How does a small protein grip a surface that mixes greasy side chains, exposed backbone and scattered charges? It must cover the hydrophobic groups while finding partners for the polar ones it buries. That is the problem posed by this site on a phage tail assembly chaperone protein from an uncultured Caudovirales phage.

Target sequence: MNIIFGKENIKQDNKYIVLELDTIRFQPTNKKVTAYCVVEQVPILDMPKVDSMRSLHENLLINYRKRDWNFCEQALEHLQGFWGSELDTYYSDLRTRIETYQEKAPEGEWDGCIEKSLSFT

Starting minibinder, 83 residues: GPFQVLKNGAEENAPIFFTIFSFIMGAKPKKEPIIVDGKRVFEFETKAGKTYIFVVSKNGIYKYDKKDFKSEEEIKKAAKEIN

Here is the predicted structure of the unmutated complex.
């Protein structure tokens, strides 16, 4: 899995599928960094299915920010297994996160970001 | 060859990258980073069980799949070839 952050590090090329992942807000600076996954070398014969699953992933994130948990869970059922085991880690973590939010909604000003402090130096 | 994960400000932004990578992939460092020709070399194992090598240079952060190497010496050689 090729994770990069910041759109400036992404090649603008039709050969690659780029999937947005989490946006992290780093404390104490409040700097926001969006992580992306670059999926390489998709066979052209699969492109209609690949385009459908790319759109579903984008709609997962749109509806996640809208707190539409039912849409997110339905989308995750179809996305799980499609892109490979490492993206399945991301989808499983997101599913667990959504289950938590179904029990107690995120507080008022939540914008979908994950709060972190630097873990490495 | 490796995948270039980050180009601009690689040394300053390495902590940000590894924090994000560790969080998203459930990744943990497998050992202390080593220095090869002035570059830091990291080894991470993801929650999915894959092990990656990262070489951090002034010009970028470069990712290798550890399974592509037969020995530590091959890893060090690859790191020396990164500018």
């Amino acid at each position: 899995m090729n994770i990069i952050f910041g759109k400036e590090n992404i090649k603008q090329d039709n050969k690659y599928i780029v999937l947005e992942l989490d946006t992290i807000r780093f404390q104490p600076t409040n700097k926001k960094v969006t992580a992306y996954c670059v999926v390489e070398q998709v066979p052209i014969l699969d492109m209609p299915k690949v385009d459908s699953m790319r759109s579903l992933h984008e709609n997962l994130l749109i509806n996640y920010r809208k707190r539409d948990w039912n849409f997110c869970e339905q989308a995750l059922e179809h996305l799980q297994g499609f892109w490979g085991s490492e993206l399945d880690t991301y989808y499983s973590d997101l599913r667990t996160r959504i289950e938590t939010y179904q029990e107690k909604a995120p507080e008022g000003e939540w914008d979908g970001c994950i709060e972190k402090s630097l873990s490495f130096t | 060859g490796p995948f270039q994960v980050l180009k601009n400000g690689a040394e300053e932004n390495a902590p940000i990258f590894f924090t994000i990578f560790s969080f998203i992939m459930g990744a943990k460092p497998k050992k202390e980073p080593i220095i090869v020709d002035g570059k830091r070399v990291f080894e991470f194992e993801t929650k999915a069980g894959k092990t990656y090598i990262f070489v951090v240079s002034k010009n970028g952060i470069y990712k290798y799949d550890k399974k592509d190497f037969k020995s530590e010496e091959e890893i060090k050689k690859a790191a020396k070839e990164i500018n």

All structures and effects here are computed, with designs judged by their modelled interfaces rather than by experiment. Each round makes replacements in the binder and compares the result with the parent, the best design so far.

## Round 1: Leu6 and Met25

Q: What does L6I+M25K do to the starting design?

A: Predicted affinity is lower. Ile6, in the first strand, touches target Phe5 as leucine does. In the first helix, Lys25 forms a salt bridge with target Glu86 but loses methionine's contact with target Met1, and binder Tyr52 loses its hydrogen bond to the Met1 backbone. The new charge pair may not repay those losses, though either replacement could contribute.

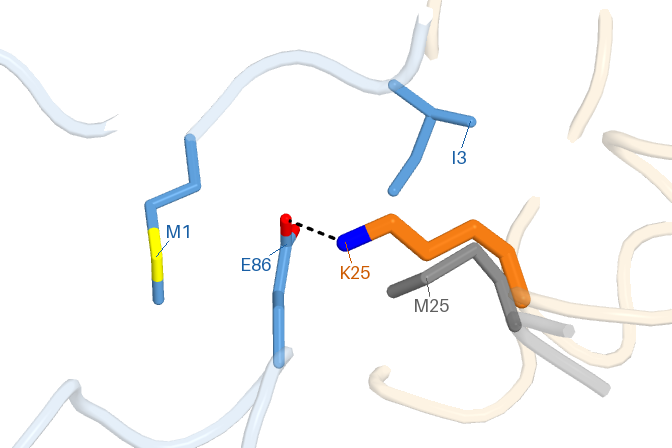
M25K beside target Met1, Ile3 and Glu86, with the old side chain gray, the new one orange and target residues blue. Throughout, dashed lines are the polar contacts of just the one model drawn; only those that persist from model to model count as bonds in the text.

## Round 2: Phe17

Q: What comes of adding a hydroxyl with F17Y?

A: It is predicted to improve binding. This helix residue keeps its ring against target Phe5, and now also packs against target Ile3 and hydrogen bonds to its backbone. Tyrosine seems to suit a spot where greasy side chains border a polar backbone group. F17Y joins the parent.

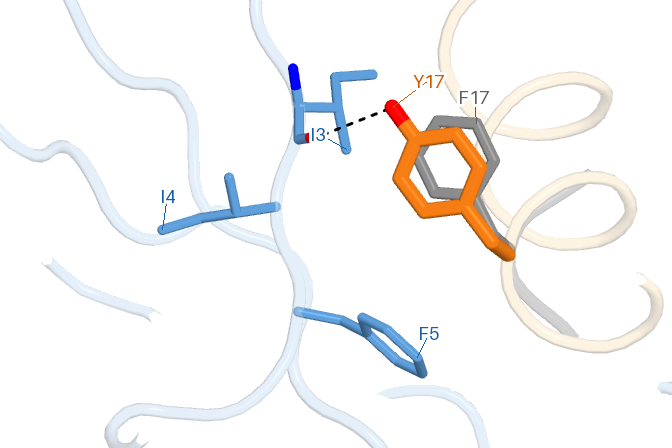
F17Y with target Ile3, Ile4 and Phe5.

## Round 3: Lys7

Q: Does K7N, which removes a charge from a loop, matter?

A: Predicted affinity is essentially unchanged. Lysine and asparagine both only graze target Asn9, so there is probably little to gain or lose. The parent stays.

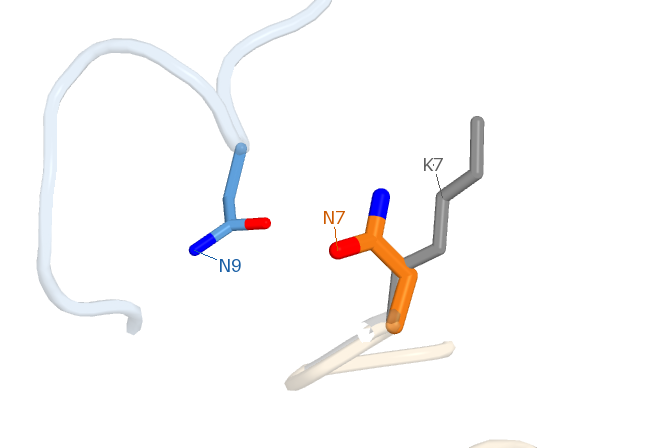
K7N near target Asn9.

## Round 4: Ile24

Q: What happens when I24L moves a side chain's branch point?

A: Predicted affinity stays about level. Leucine keeps this helix position's contacts with target Ile3, Leu21 and Asp22 and adds Tyr90, without evident benefit. Either shape appears to fit, and Ile24 remains.

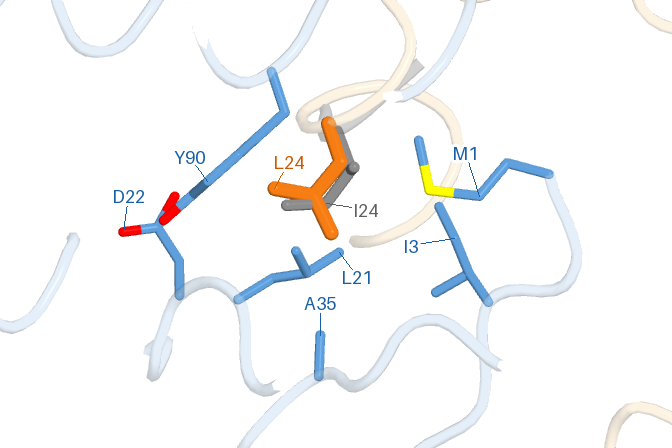
I24L among target Met1, Ile3, Leu21, Asp22, Ala35 and Tyr90.

## Round 5: Ala48

Q: How does a loop respond to the proline of A48P?

A: The replacement is predicted to be roughly neutral. Alanine only brushes target Glu86 and Thr89, and proline makes no lasting contact. Binder Lys47 loses its salt bridge with target Asp93, which suggests that this pair contributes little. Ala48 stays.

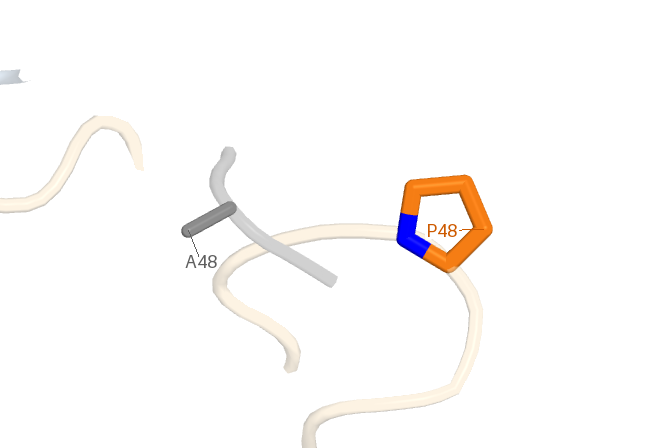
A48P, with the old binder laid onto the new pose and no target residue near enough to draw.

## Round 6: Tyr17 and Thr19

Q: What follows from Y17E+T19L, both in the first helix?

A: The pair is predicted to impair binding severely, and no reliable pose emerges. In the parent, Tyr17 covers target Ile3 and Phe5, while Thr19 touches target Phe26 and hydrogen bonds to the Ser119 backbone. Glutamate would bring charge to a greasy patch, and leucine has no hydroxyl. Either could be responsible.

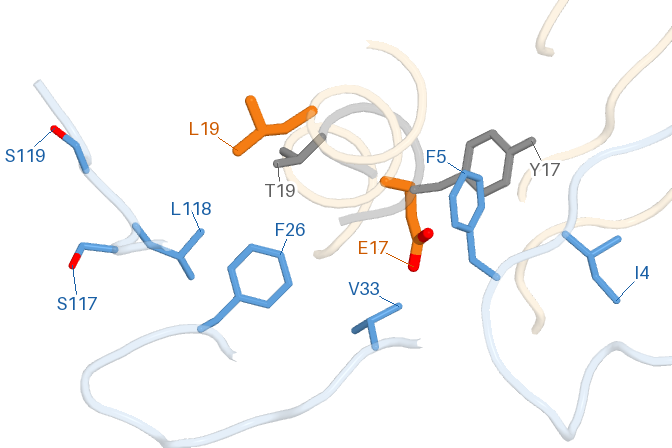
Y17E+T19L with target Ile4, Phe5, Phe26, Val33, Ser117, Leu118 and Ser119.

## Round 7: Thr19

Q: And T19I on its own?

A: Predicted affinity is far lower. Isoleucine is branched like threonine and still touches target Phe26, but the hydrogen bond to the Ser119 backbone is gone. Binder Pro15 and Phe18 also lose contact with target Phe120. The hydroxyl plausibly pins the target's C-terminal tail against the helix.

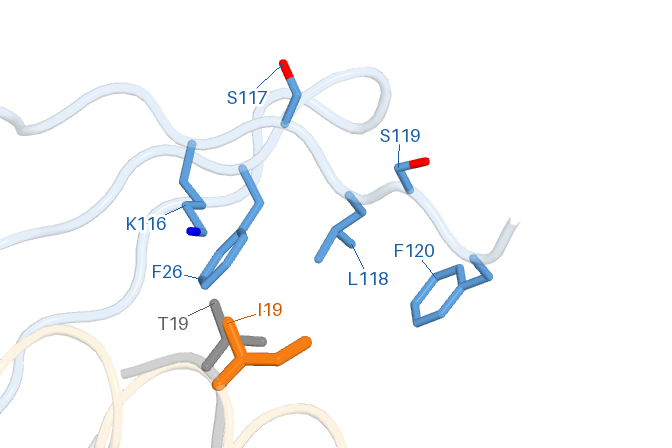
T19I with target Phe26 and the stretch from Lys116 to Phe120.

## Round 8: Ile16 and Ala48

Q: What is the effect of I16R+A48I?

A: Predicted affinity is higher. In the helix, Arg16 keeps isoleucine's contacts with target Phe5, Phe26 and Leu118, presumably through its long hydrocarbon stem, and reaches Lys31 despite their like charges. Ile48 rests against target Glu86 and Thr89, which alanine hardly reaches. Added packing may explain the gain, but the credit cannot be divided. Both enter the parent.

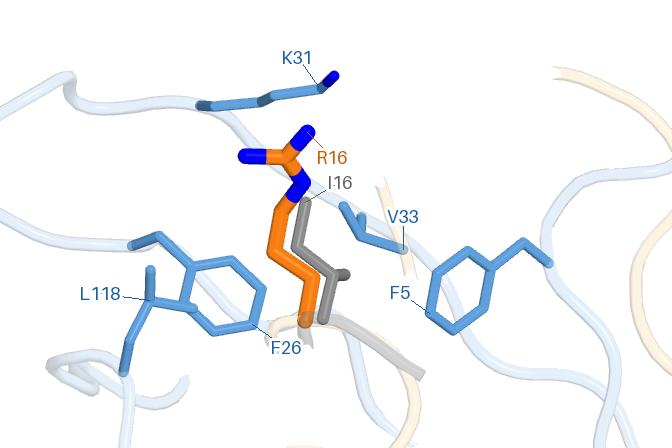
I16R with target Phe5, Phe26, Lys31, Val33 and Leu118.

## Round 9: Tyr17

Q: Y17S keeps a hydroxyl and removes the ring; what results?

A: Predicted affinity is much lower, and the binder has no dependable placement. Serine is probably too short to cover target Ile3 and Phe5 or reach the Ile3 backbone. Since phenylalanine supports a pose without a hydroxyl, the ring looks like the main requirement.

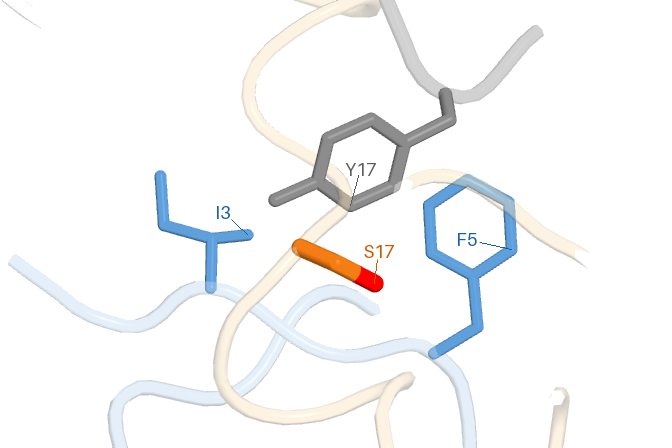
Y17S laid onto the earlier design's pose, beside target Ile3 and Phe5.

## Round 10: Asn13 and Lys63

Q: How does N13Y+K63L fare?

A: It is predicted to impair binding. Neither residue at helix position 13 holds a contact with the target. In the fifth strand, Lys63 packs against and hydrogen bonds to target Asn2, whereas leucine scarcely reaches it. That lost polar contact is the likelier cause, although it is not tested alone.

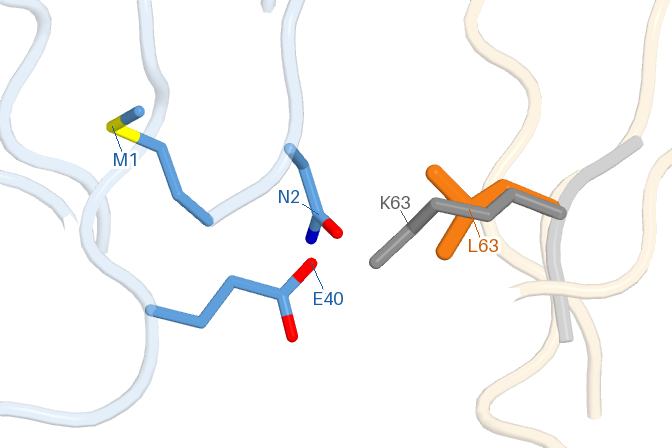
K63L near target Met1, Asn2 and Glu40.

## Round 11: Thr19 and Thr46

Q: What about T19Y+T46N?

A: Predicted affinity is sharply lower. Strand position 46 only skims target Glu86 either way. Tyr19 touches target Phe26, Lys116 and Phe120 but lacks the bond to the Ser119 backbone, and binder Pro15 loses target Leu118 and Phe120. As in round 7, extra bulk seems a poor substitute for threonine's well-placed hydroxyl.

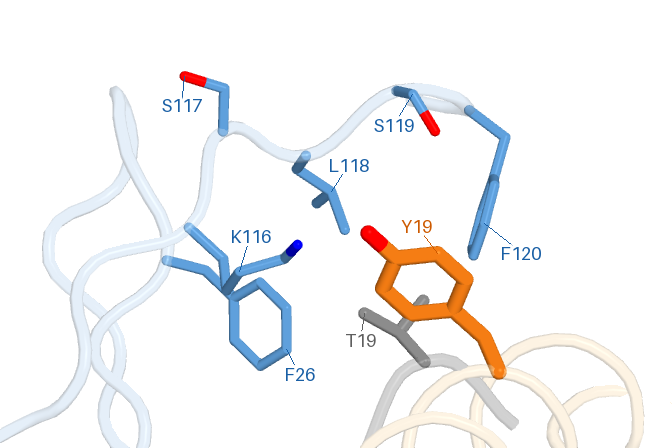
T19Y with target Phe26 and the stretch from Lys116 to Phe120.

## Round 12: Pro15 and Lys63

Q: Where does P15G+K63Q lead?

A: To higher predicted affinity. Gly15, in the first helix, gives up most of proline's packing against target Leu118, Phe120 and Thr121. Gln63 keeps the bond to target Asn2 and adds one to the Met1 backbone, while binder Phe3 gains contact with target Ile10 and Tyr16. An amide, able to donate and accept hydrogen bonds, may suit the target's N-terminus, though glycine could also contribute. Both are carried forward.

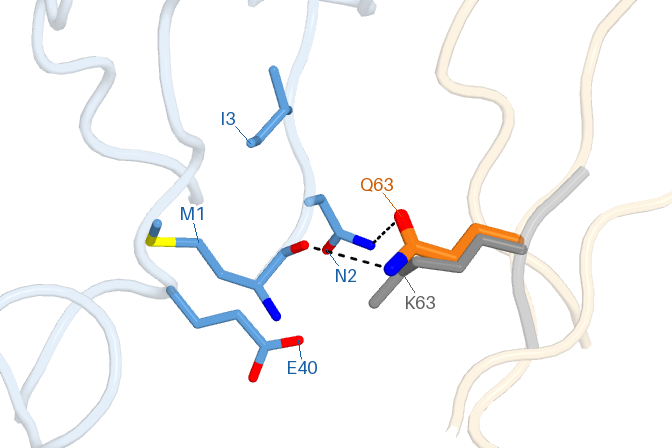
K63Q with target Met1, Asn2, Ile3 and Glu40.

## Round 13: Val5 and Gln63

Q: What do the arginines of V5R+Q63R bring?

A: They are predicted to impair binding greatly. Val5, in the first strand, lies loosely along target Asn2, Ile3, Ile4 and Asn9; arginine grazes only Asn9. Arg63 keeps the bond to the target's Met1 backbone but loses the one to Asn2. Binder Phe3 also leaves target Ile10, Tyr16 and Val38, so either replacement may be unsettling this edge.

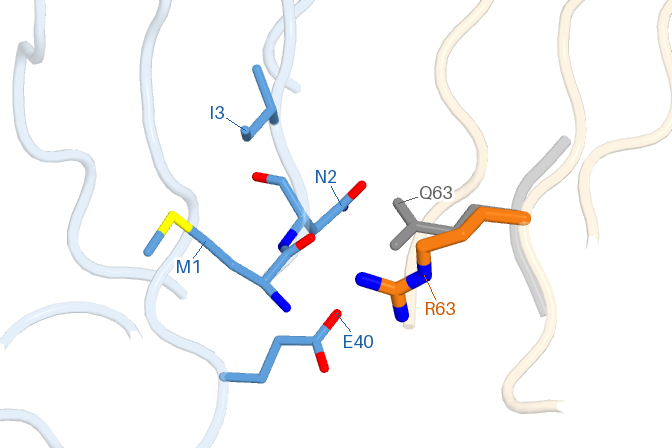
Q63R with target Met1, Asn2, Ile3 and Glu40.

## Round 14: Met25

Q: What happens when M25S shortens this side chain?

A: Predicted affinity is lower. Methionine spans target Met1, Ile3 and Glu86, whereas serine touches only Glu86. Lysine also loses Met1 in round 1, so a long, nonpolar side chain appears to fit best.

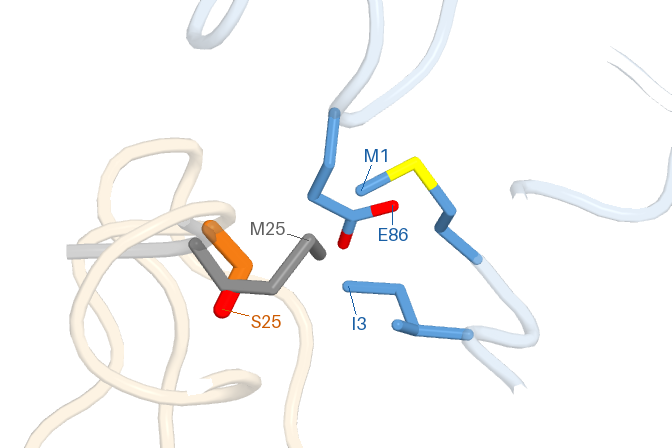
M25S beside target Met1, Ile3 and Glu86.

## Round 15: Ser22 and Phe44

Q: Does S22A+F44L make a difference?

A: Hardly any, in predicted affinity. Helix position 22 and strand position 44 both still pack against target Phe120, which apparently accepts these smaller neighbours. The parent is retained.

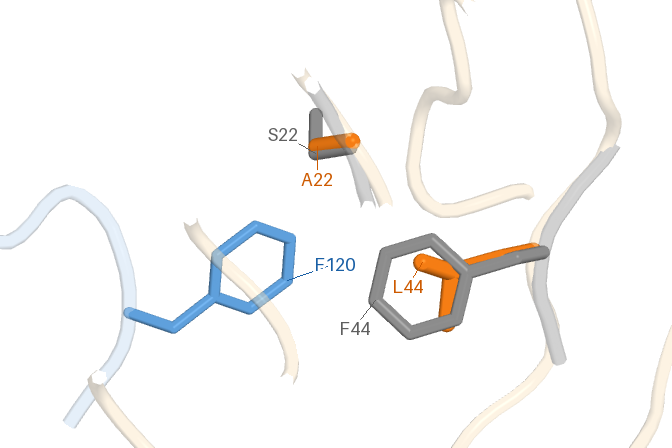
S22A+F44L around target Phe120.

## Round 16: Leu6 and Ile48

Q: What do the polar replacements L6Q+I48S do?

A: Together they are predicted to impair binding. Gln6 still meets target Phe5, though an amide is likely a poorer partner for the ring. Ser48 trades isoleucine's packing on target Glu86 for glancing contact with Ser85, Glu86 and Thr89. Either loss of nonpolar surface could matter.

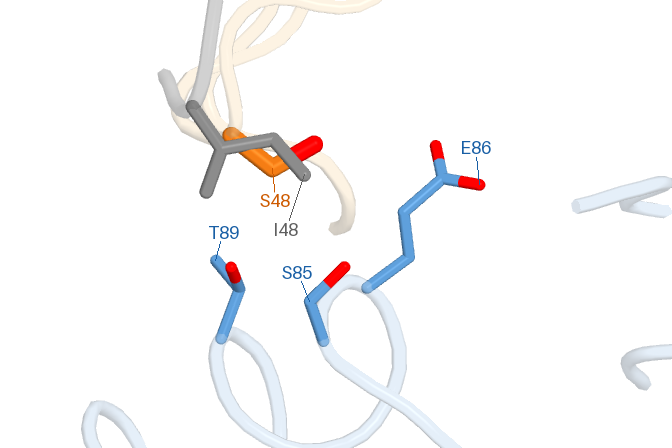
I48S near target Ser85, Glu86 and Thr89.

## Round 17: Leu6 and Gln63

Q: What is the outcome of L6F+Q63R?

A: Predicted affinity is far lower. Phe6 touches target Phe5 as leucine does. Arg63 bonds to target Asn2 but loses its packing there and the bond to the Met1 backbone. Here and in round 13, arginine keeps only part of glutamine's bonding, which makes it a suspect, although it is never tried alone.

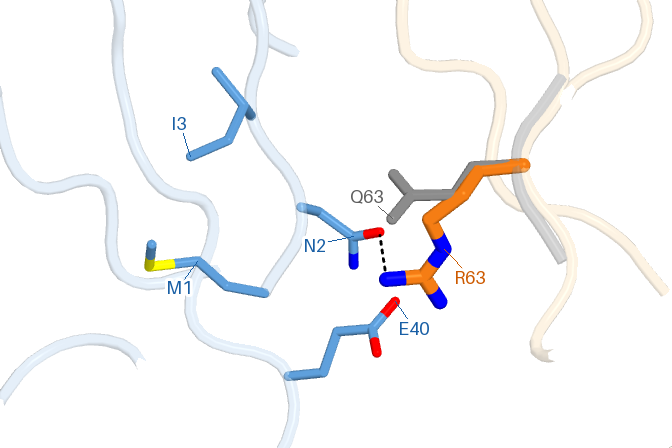
Q63R alongside target Met1, Asn2, Ile3 and Glu40.

## What the target wants

The best design comes from round 12 and carries P15G+I16R+F17Y+A48I+K63Q. Its predicted affinity is far higher than the starting design's, and its interface is modelled with confidence.

Final sequence: GPFQVLKNGAEENAGRYFTIFSFIMGAKPKKEPIIVDGKRVFEFETKIGKTYIFVVSKNGIYQYDKKDFKSEEEIKKAAKEIN

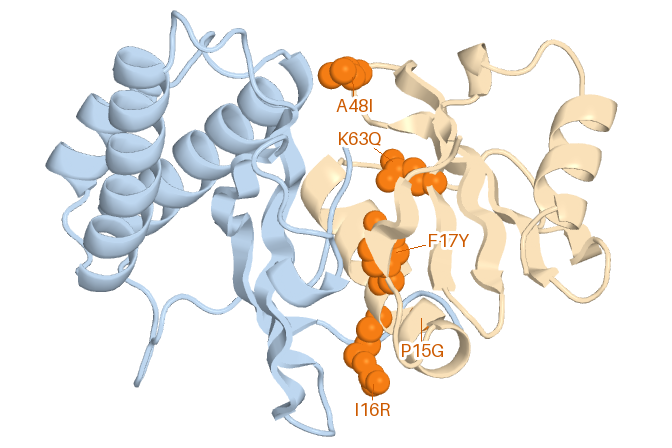
The final complex, with the target pale blue, the binder pale orange and side chains that differ from the start as orange spheres.

The predictions favor a helix that pairs hydrophobic packing with hydrogen bonds to the target's backbone. Binder position 17 wants an aromatic ring, preferably tyrosine, at target Ile3 and Phe5. Position 19 wants threonine for the target's Ser119 backbone, and position 25 a long nonpolar side chain across target Met1 and Ile3. Binder Ile20, Phe21 and Phe23 extend this greasy face but are untested.

Around the helix, evidence from paired replacements favors glutamine at 63 for target Met1 and Asn2, leucine at 6 for target Phe5, and isoleucine at 48 for target Glu86. Gly15 and Arg16 belong to the best design, with their individual value unknown. Binder positions 7, 22, 24 and 44 tolerate the modest changes tried.

The predictions argue against removing the ring at 17, enlarging position 19, making position 25 small or charged and, less certainly, placing leucine or arginine at 63.